Client: What are the target and the starting design, and how do they fit together?
The target, a PqqD family protein from Cytophagales: MFNIFKKKPKEVPPFHELEKSEQKDQFFKRLSQWDWLDSDTIHVIDRNAPRMITMDPWPQLVFLSAKGQITISEFVYEMVGKYGRSQTVPEELDVIVLDTIDRLINEGLIALLNEQEVLPYYIDLPTSMQEKEKAERLMIRDNFLKK
The starting nanobody: QVQLVESGGGPVEAGGSLRLSCAASGRTKRIAYMAWFRQAPGKEREFLSVLWLPLNKESIADSVKGRFTMSRDPAKITVYLQMNGLKPEDTAVYYCAAGKVSVIGTYYDEDEYDDWGQGTQVTVSS

Consultant: All structures and binding effects here are computed, not measured. Numbering runs sequentially along each chain. The binder's CDR1 reaches target V95 and D99, its CDR2 lies over target P57 and W58, and its CDR3 meets target I53, M55 and the helix carrying R103 and E107. This design is our first reference.

Client: Would Y33A/L55G disrupt binding?

Consultant: Yes, severely, the predictions say. Binder L55 in CDR2 rests on target P57 and W58, while Y33 in CDR1 grazes target D56. The variant has no reliable pose. Losing leucine's nonpolar cover may be responsible, but the changes aren't separated.

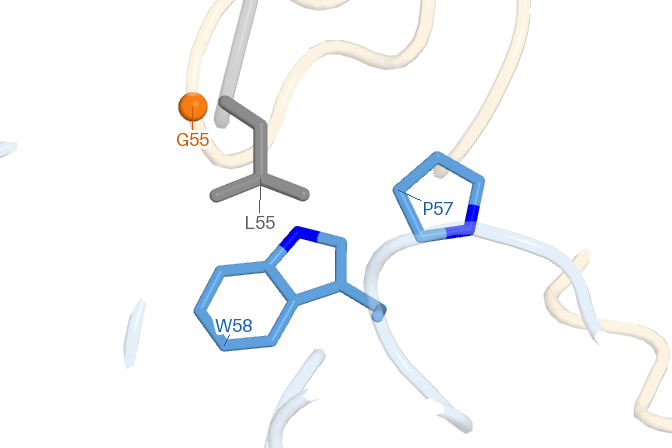
L55G laid onto the earlier pose near target P57 and W58, with the old side chain gray, the new orange and target residues blue. Only one of the repeated predictions is pictured each time, with dashes for its possible hydrogen bonds; the text follows the consensus of the predictions, so the two can differ.

Client: True or false: K29R strengthens binding.

Consultant: False; predicted binding is essentially unchanged. In CDR1, lysine brushes target E91, E92, V95 and I96. Arginine keeps the charge and swaps E91 for E17, but its contacts are just as light.

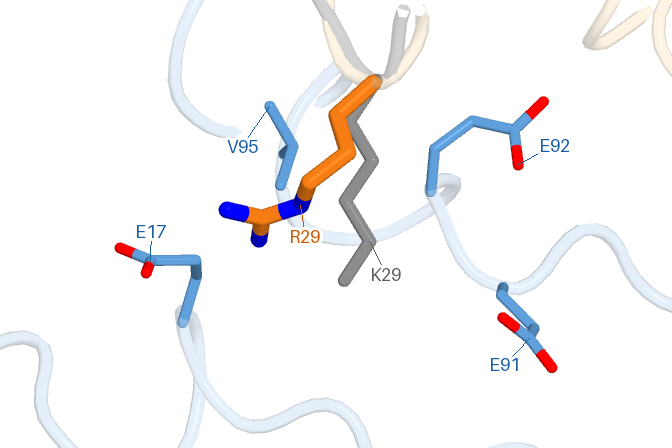
K29R beside target E17, E91, E92 and V95.

Client: Is binding better after K29L/I104L, or not?

Consultant: Not better; it is modelled as about the same. Binder L29 settles against target E91 and E92. In CDR3, the new leucine covers target I53 as isoleucine did, one greasy side chain replacing another.

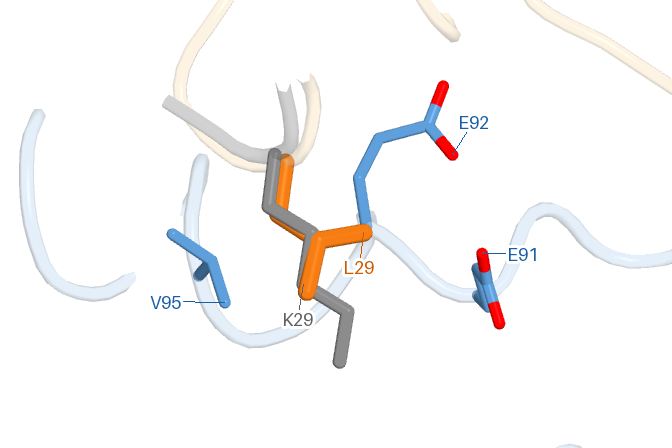
K29L beside target E91, E92 and V95.

Client: How does Y33I/V101E alter the interaction?

Consultant: The predicted interaction is greatly diminished, with no dependable pose. Binder V101 in CDR3 lies against target D99, T100 and R103. Glutamate there might be repelled by D99, though removing the binder's Y33 ring could also matter.

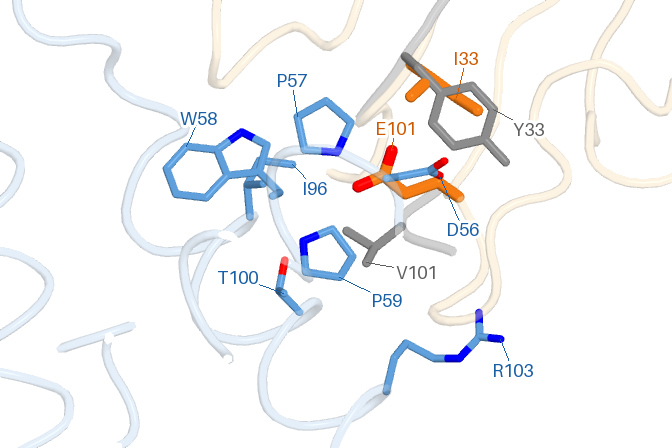
Y33I/V101E laid onto the earlier pose near target D56, W58, T100 and R103.

Client: Is K29L alone an upgrade or a downgrade?

Consultant: Neither; a sideways move in the predictions. Leucine again turns lysine's light touches into closer contact with target E91 and E92. The charge seems dispensable here, and the earlier I104L appears neutral too.

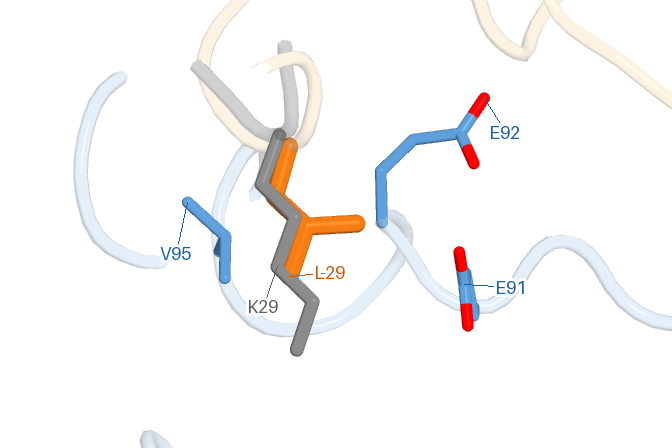
K29L on its own, near target E91, E92 and V95.

Client: Would R30T/Y107H disrupt binding?

Consultant: Yes, predicted binding falls sharply. Binder R30 in CDR1 leans on target V95 and forms a salt bridge with D99; short, neutral threonine hardly reaches either. Position 107 in CDR3 only skims target D56 before and after, so I suspect R30T, without proof.

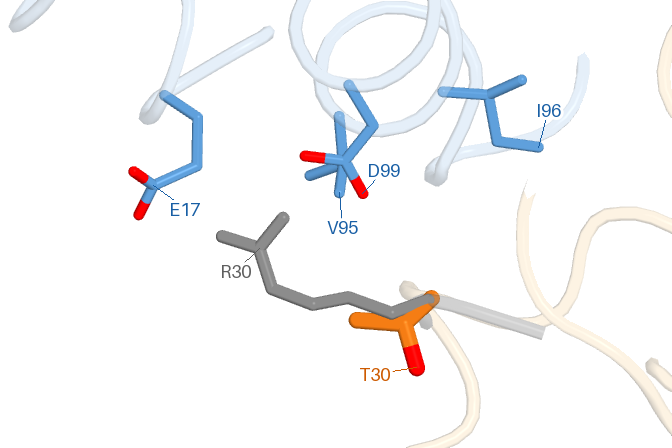
R30T near target V95, I96 and D99.

Client: True or false: L55K/S102A strengthens binding.

Consultant: False; it is predicted to be far weaker, and no convincing pose emerges. Lysine brings a charge to the nonpolar rings of target P57 and W58, plausibly a poor match. Binder S102 in CDR3 only brushed target D56 and P59, but its change may contribute.

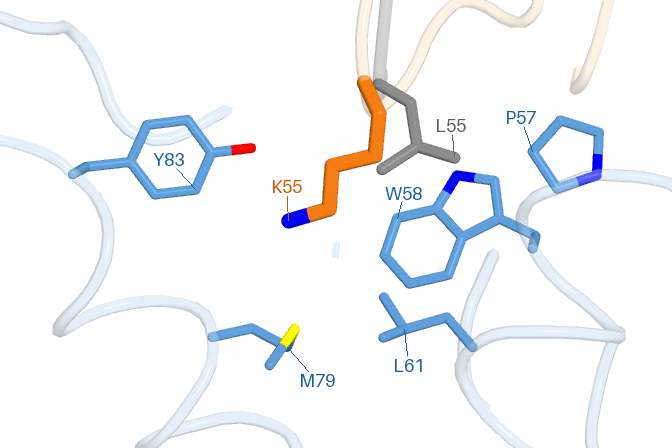
L55K laid onto the earlier pose near target P57, W58 and L61.

Client: Is binding better after R30K, or not?

Consultant: Better, by prediction, and this becomes the reference. Lysine keeps the V95 contact and D99 salt bridge on the target, and also lies against D99. Binder V101 gains target P59 and binder Y107 closes on target D56, while binder L53 loses a backbone hydrogen bond to target W58. The benefit may come from this resettling.

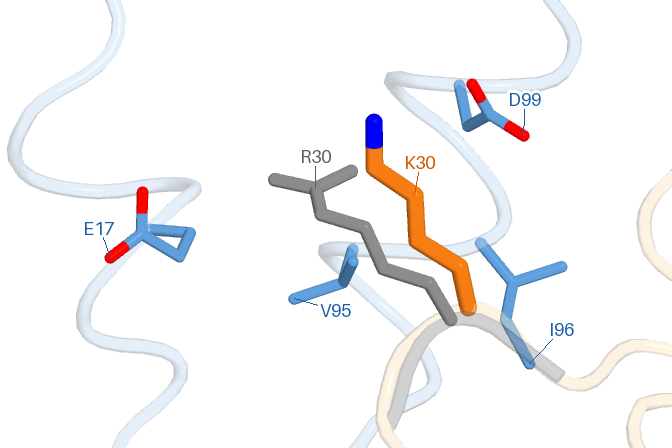
R30K near target V95, I96 and D99.

Client: How does K100Y alter the interaction?

Consultant: The modelled interaction is much diminished. Binder K100 in CDR3 sits near target R103, a like charge, which tyrosine merely grazes. Removing repulsion ought to help, but binder I104 loses target E107 and binder Y107 loosens from target D56. Perhaps lysine supports the loop's shape.

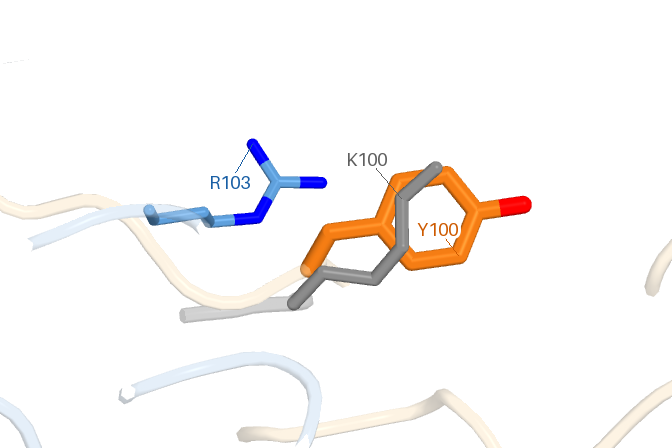
K100Y beside target R103.

Client: Is K29R/P54L an upgrade or a downgrade?

Consultant: A predicted upgrade, and the new reference. In CDR2, leucine retains proline's contacts with target W58 and I96 and its backbone hydrogen bond to target Y83, then adds target P90 and L93. Binder R29 forms a salt bridge with target E17. Since K29R was neutral earlier, fuller filling of this hydrophobic pocket is the likelier cause, though P54L isn't tested alone.

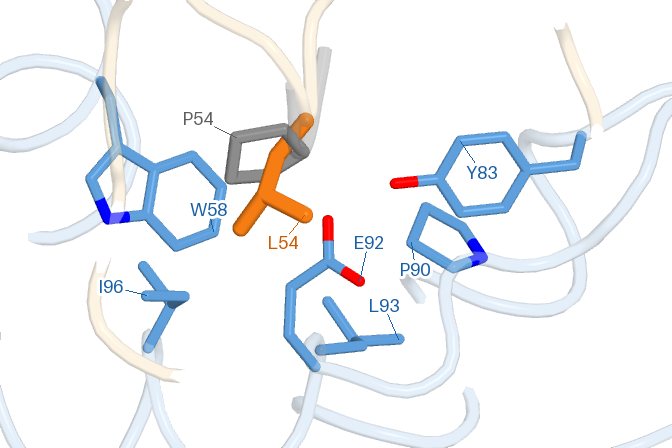
P54L among target W58, Y83, P90, L93 and I96.

Client: Would L54F disrupt binding?

Consultant: Yes, binding is expected to weaken. Phenylalanine keeps target Y83, P90 and I96 and adds E92, but gives up W58 and L93. Salt bridges from binder K30 to target D99 and from framework R72 to target E92 also vanish. The ring seems too bulky to sit as leucine does.

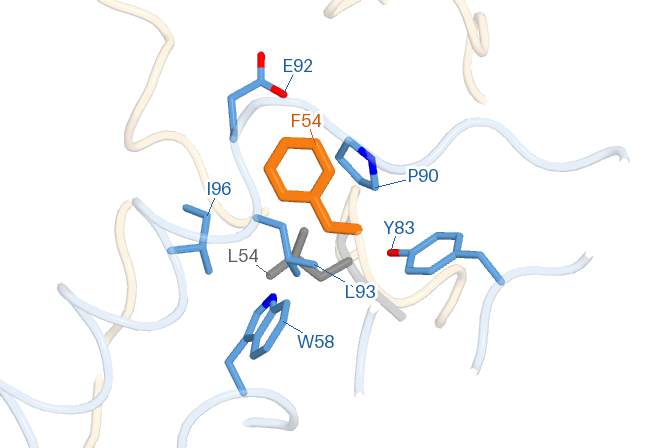
L54F among target W58, P90, E92, L93 and I96.

Client: True or false: W52V/V103L strengthens binding.

Consultant: False; computed binding gets much weaker. Binder W52 in CDR2 covers target D56 and P57, whereas valine just skims W58. In CDR3, leucine keeps target R103, L104 and E107 but trades M55 for P59. Losing the broad ring looks costly, yet either change could be responsible.

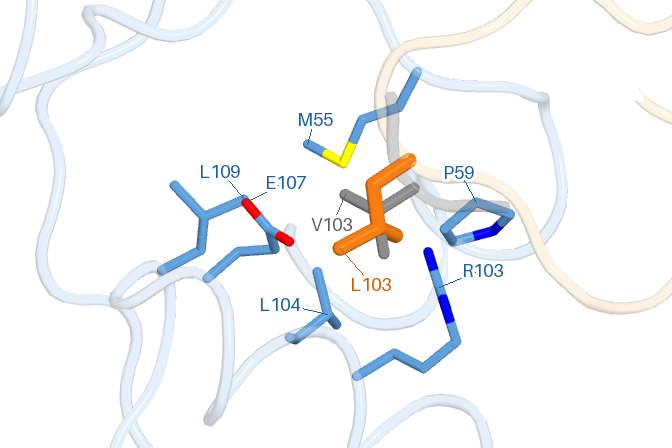
V103L near target M55, P59, R103, L104 and E107.

Client: Is binding better after Y107N, or not?

Consultant: Not better; the prediction hardly moves. Asparagine replaces tyrosine's glancing touch on target D56 with a hydrogen bond, which may only repay the cost of displacing water.

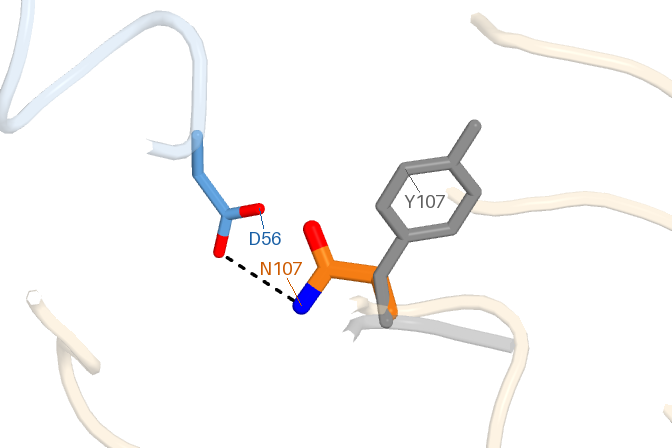
Y107N beside target D56.

Client: How does L55N alter the interaction?

Consultant: It is predicted to be greatly diminished. Leucine covers target P57 and W58, while similarly sized but polar asparagine makes no lasting contact. This isolated change suggests that the patch needs a hydrophobic partner, consistent with the glycine and lysine variants.

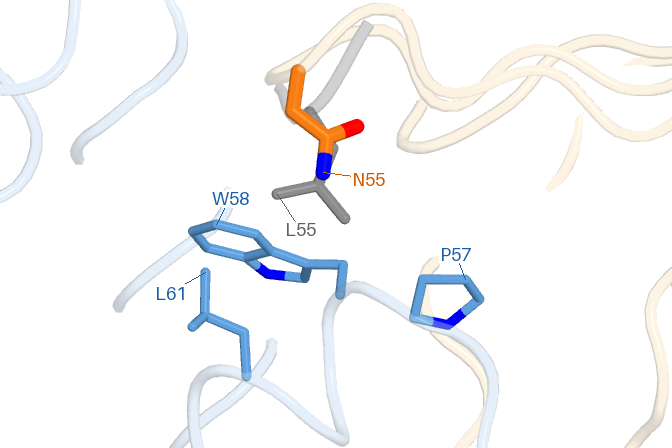
L55N near target P57, W58 and L61.

Client: Is I104Y/G105P an upgrade or a downgrade?

Consultant: An upgrade in the predictions, so it becomes the reference. Tyrosine keeps isoleucine's contacts with target I53 and E107 and adds a hydrogen bond to E107. Where glycine grazed target D56, proline nestles against T54 and M55. Binder V103 regains a backbone hydrogen bond with target D56, although binder K30 loses target D99. Proline may stiffen CDR3, but the credit belongs to the pair.

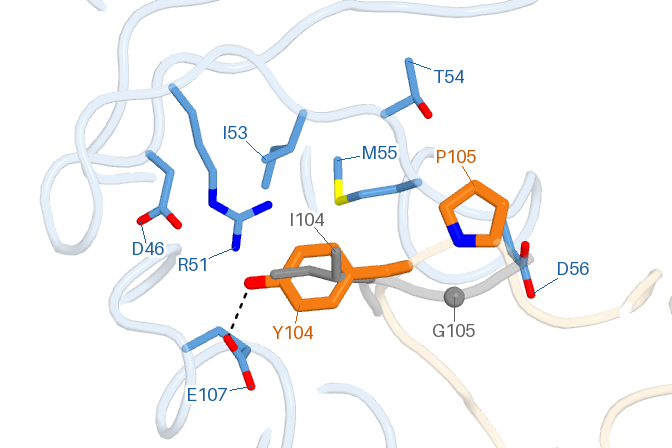
I104Y/G105P near target I53, T54, M55, D56 and E107.

Client: Would L54M/Y104G disrupt binding?

Consultant: Yes, heavily, in the model, and the pose shifts. Methionine leaves leucine's pocket and only brushes target D99, D102, R103 and N106. Glycine gives up target I53 and E107, faintly touching W58 and I96 instead. Two anchors change together, so neither takes sole blame.

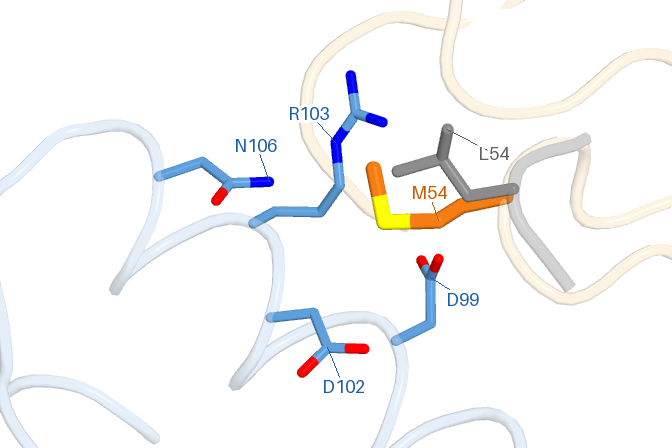
L54M with the old binder laid onto the new pose, near target D99, D102, R103 and N106.

Client: Which design comes out best overall?

Consultant: The one carrying K29R/R30K/P54L/I104Y/G105P, predicted to bind far better than the start, with a confidently modelled interface.
Its sequence: QVQLVESGGGPVEAGGSLRLSCAASGRTRKIAYMAWFRQAPGKEREFLSVLWLLLNKESIADSVKGRFTMSRDPAKITVYLQMNGLKPEDTAVYYCAAGKVSVYPTYYDEDEYDDWGQGTQVTVSS

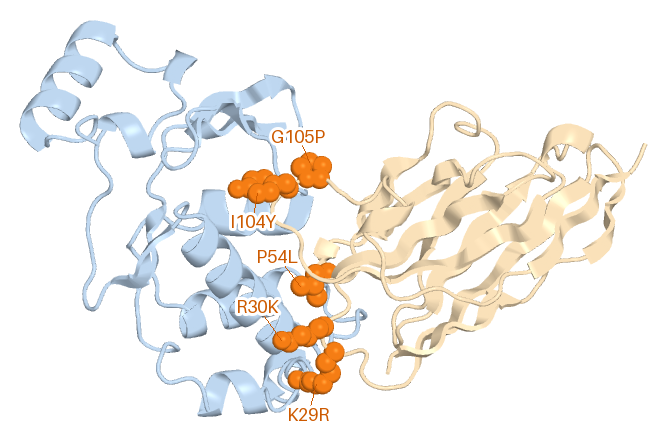
The final complex, with the target pale blue, the binder pale orange and side chains differing from the start as orange spheres.

Client: So what does this target want from a binder?

Consultant: The predictions favor hydrophobic cover around target P57 and W58: leucine at binder 55, tryptophan at 52, and leucine at 54 filling the pocket by target L93 and I96. In CDR3, they favor keeping K100 and the valines at 101 and 103 against the target's R103 helix, with Y104 and P105 together covering target I53 to M55 and bonding to E107. Lysine suits binder 30, although its salt bridge doesn't persist, while 29 and 107 tolerate some variety.

They disfavor a polar residue at binder 55, phenylalanine at 54 and tyrosine at 100. Paired changes also caution, less firmly, against shrinking binder 30, 33, 52 or 104, or placing an acid at 101.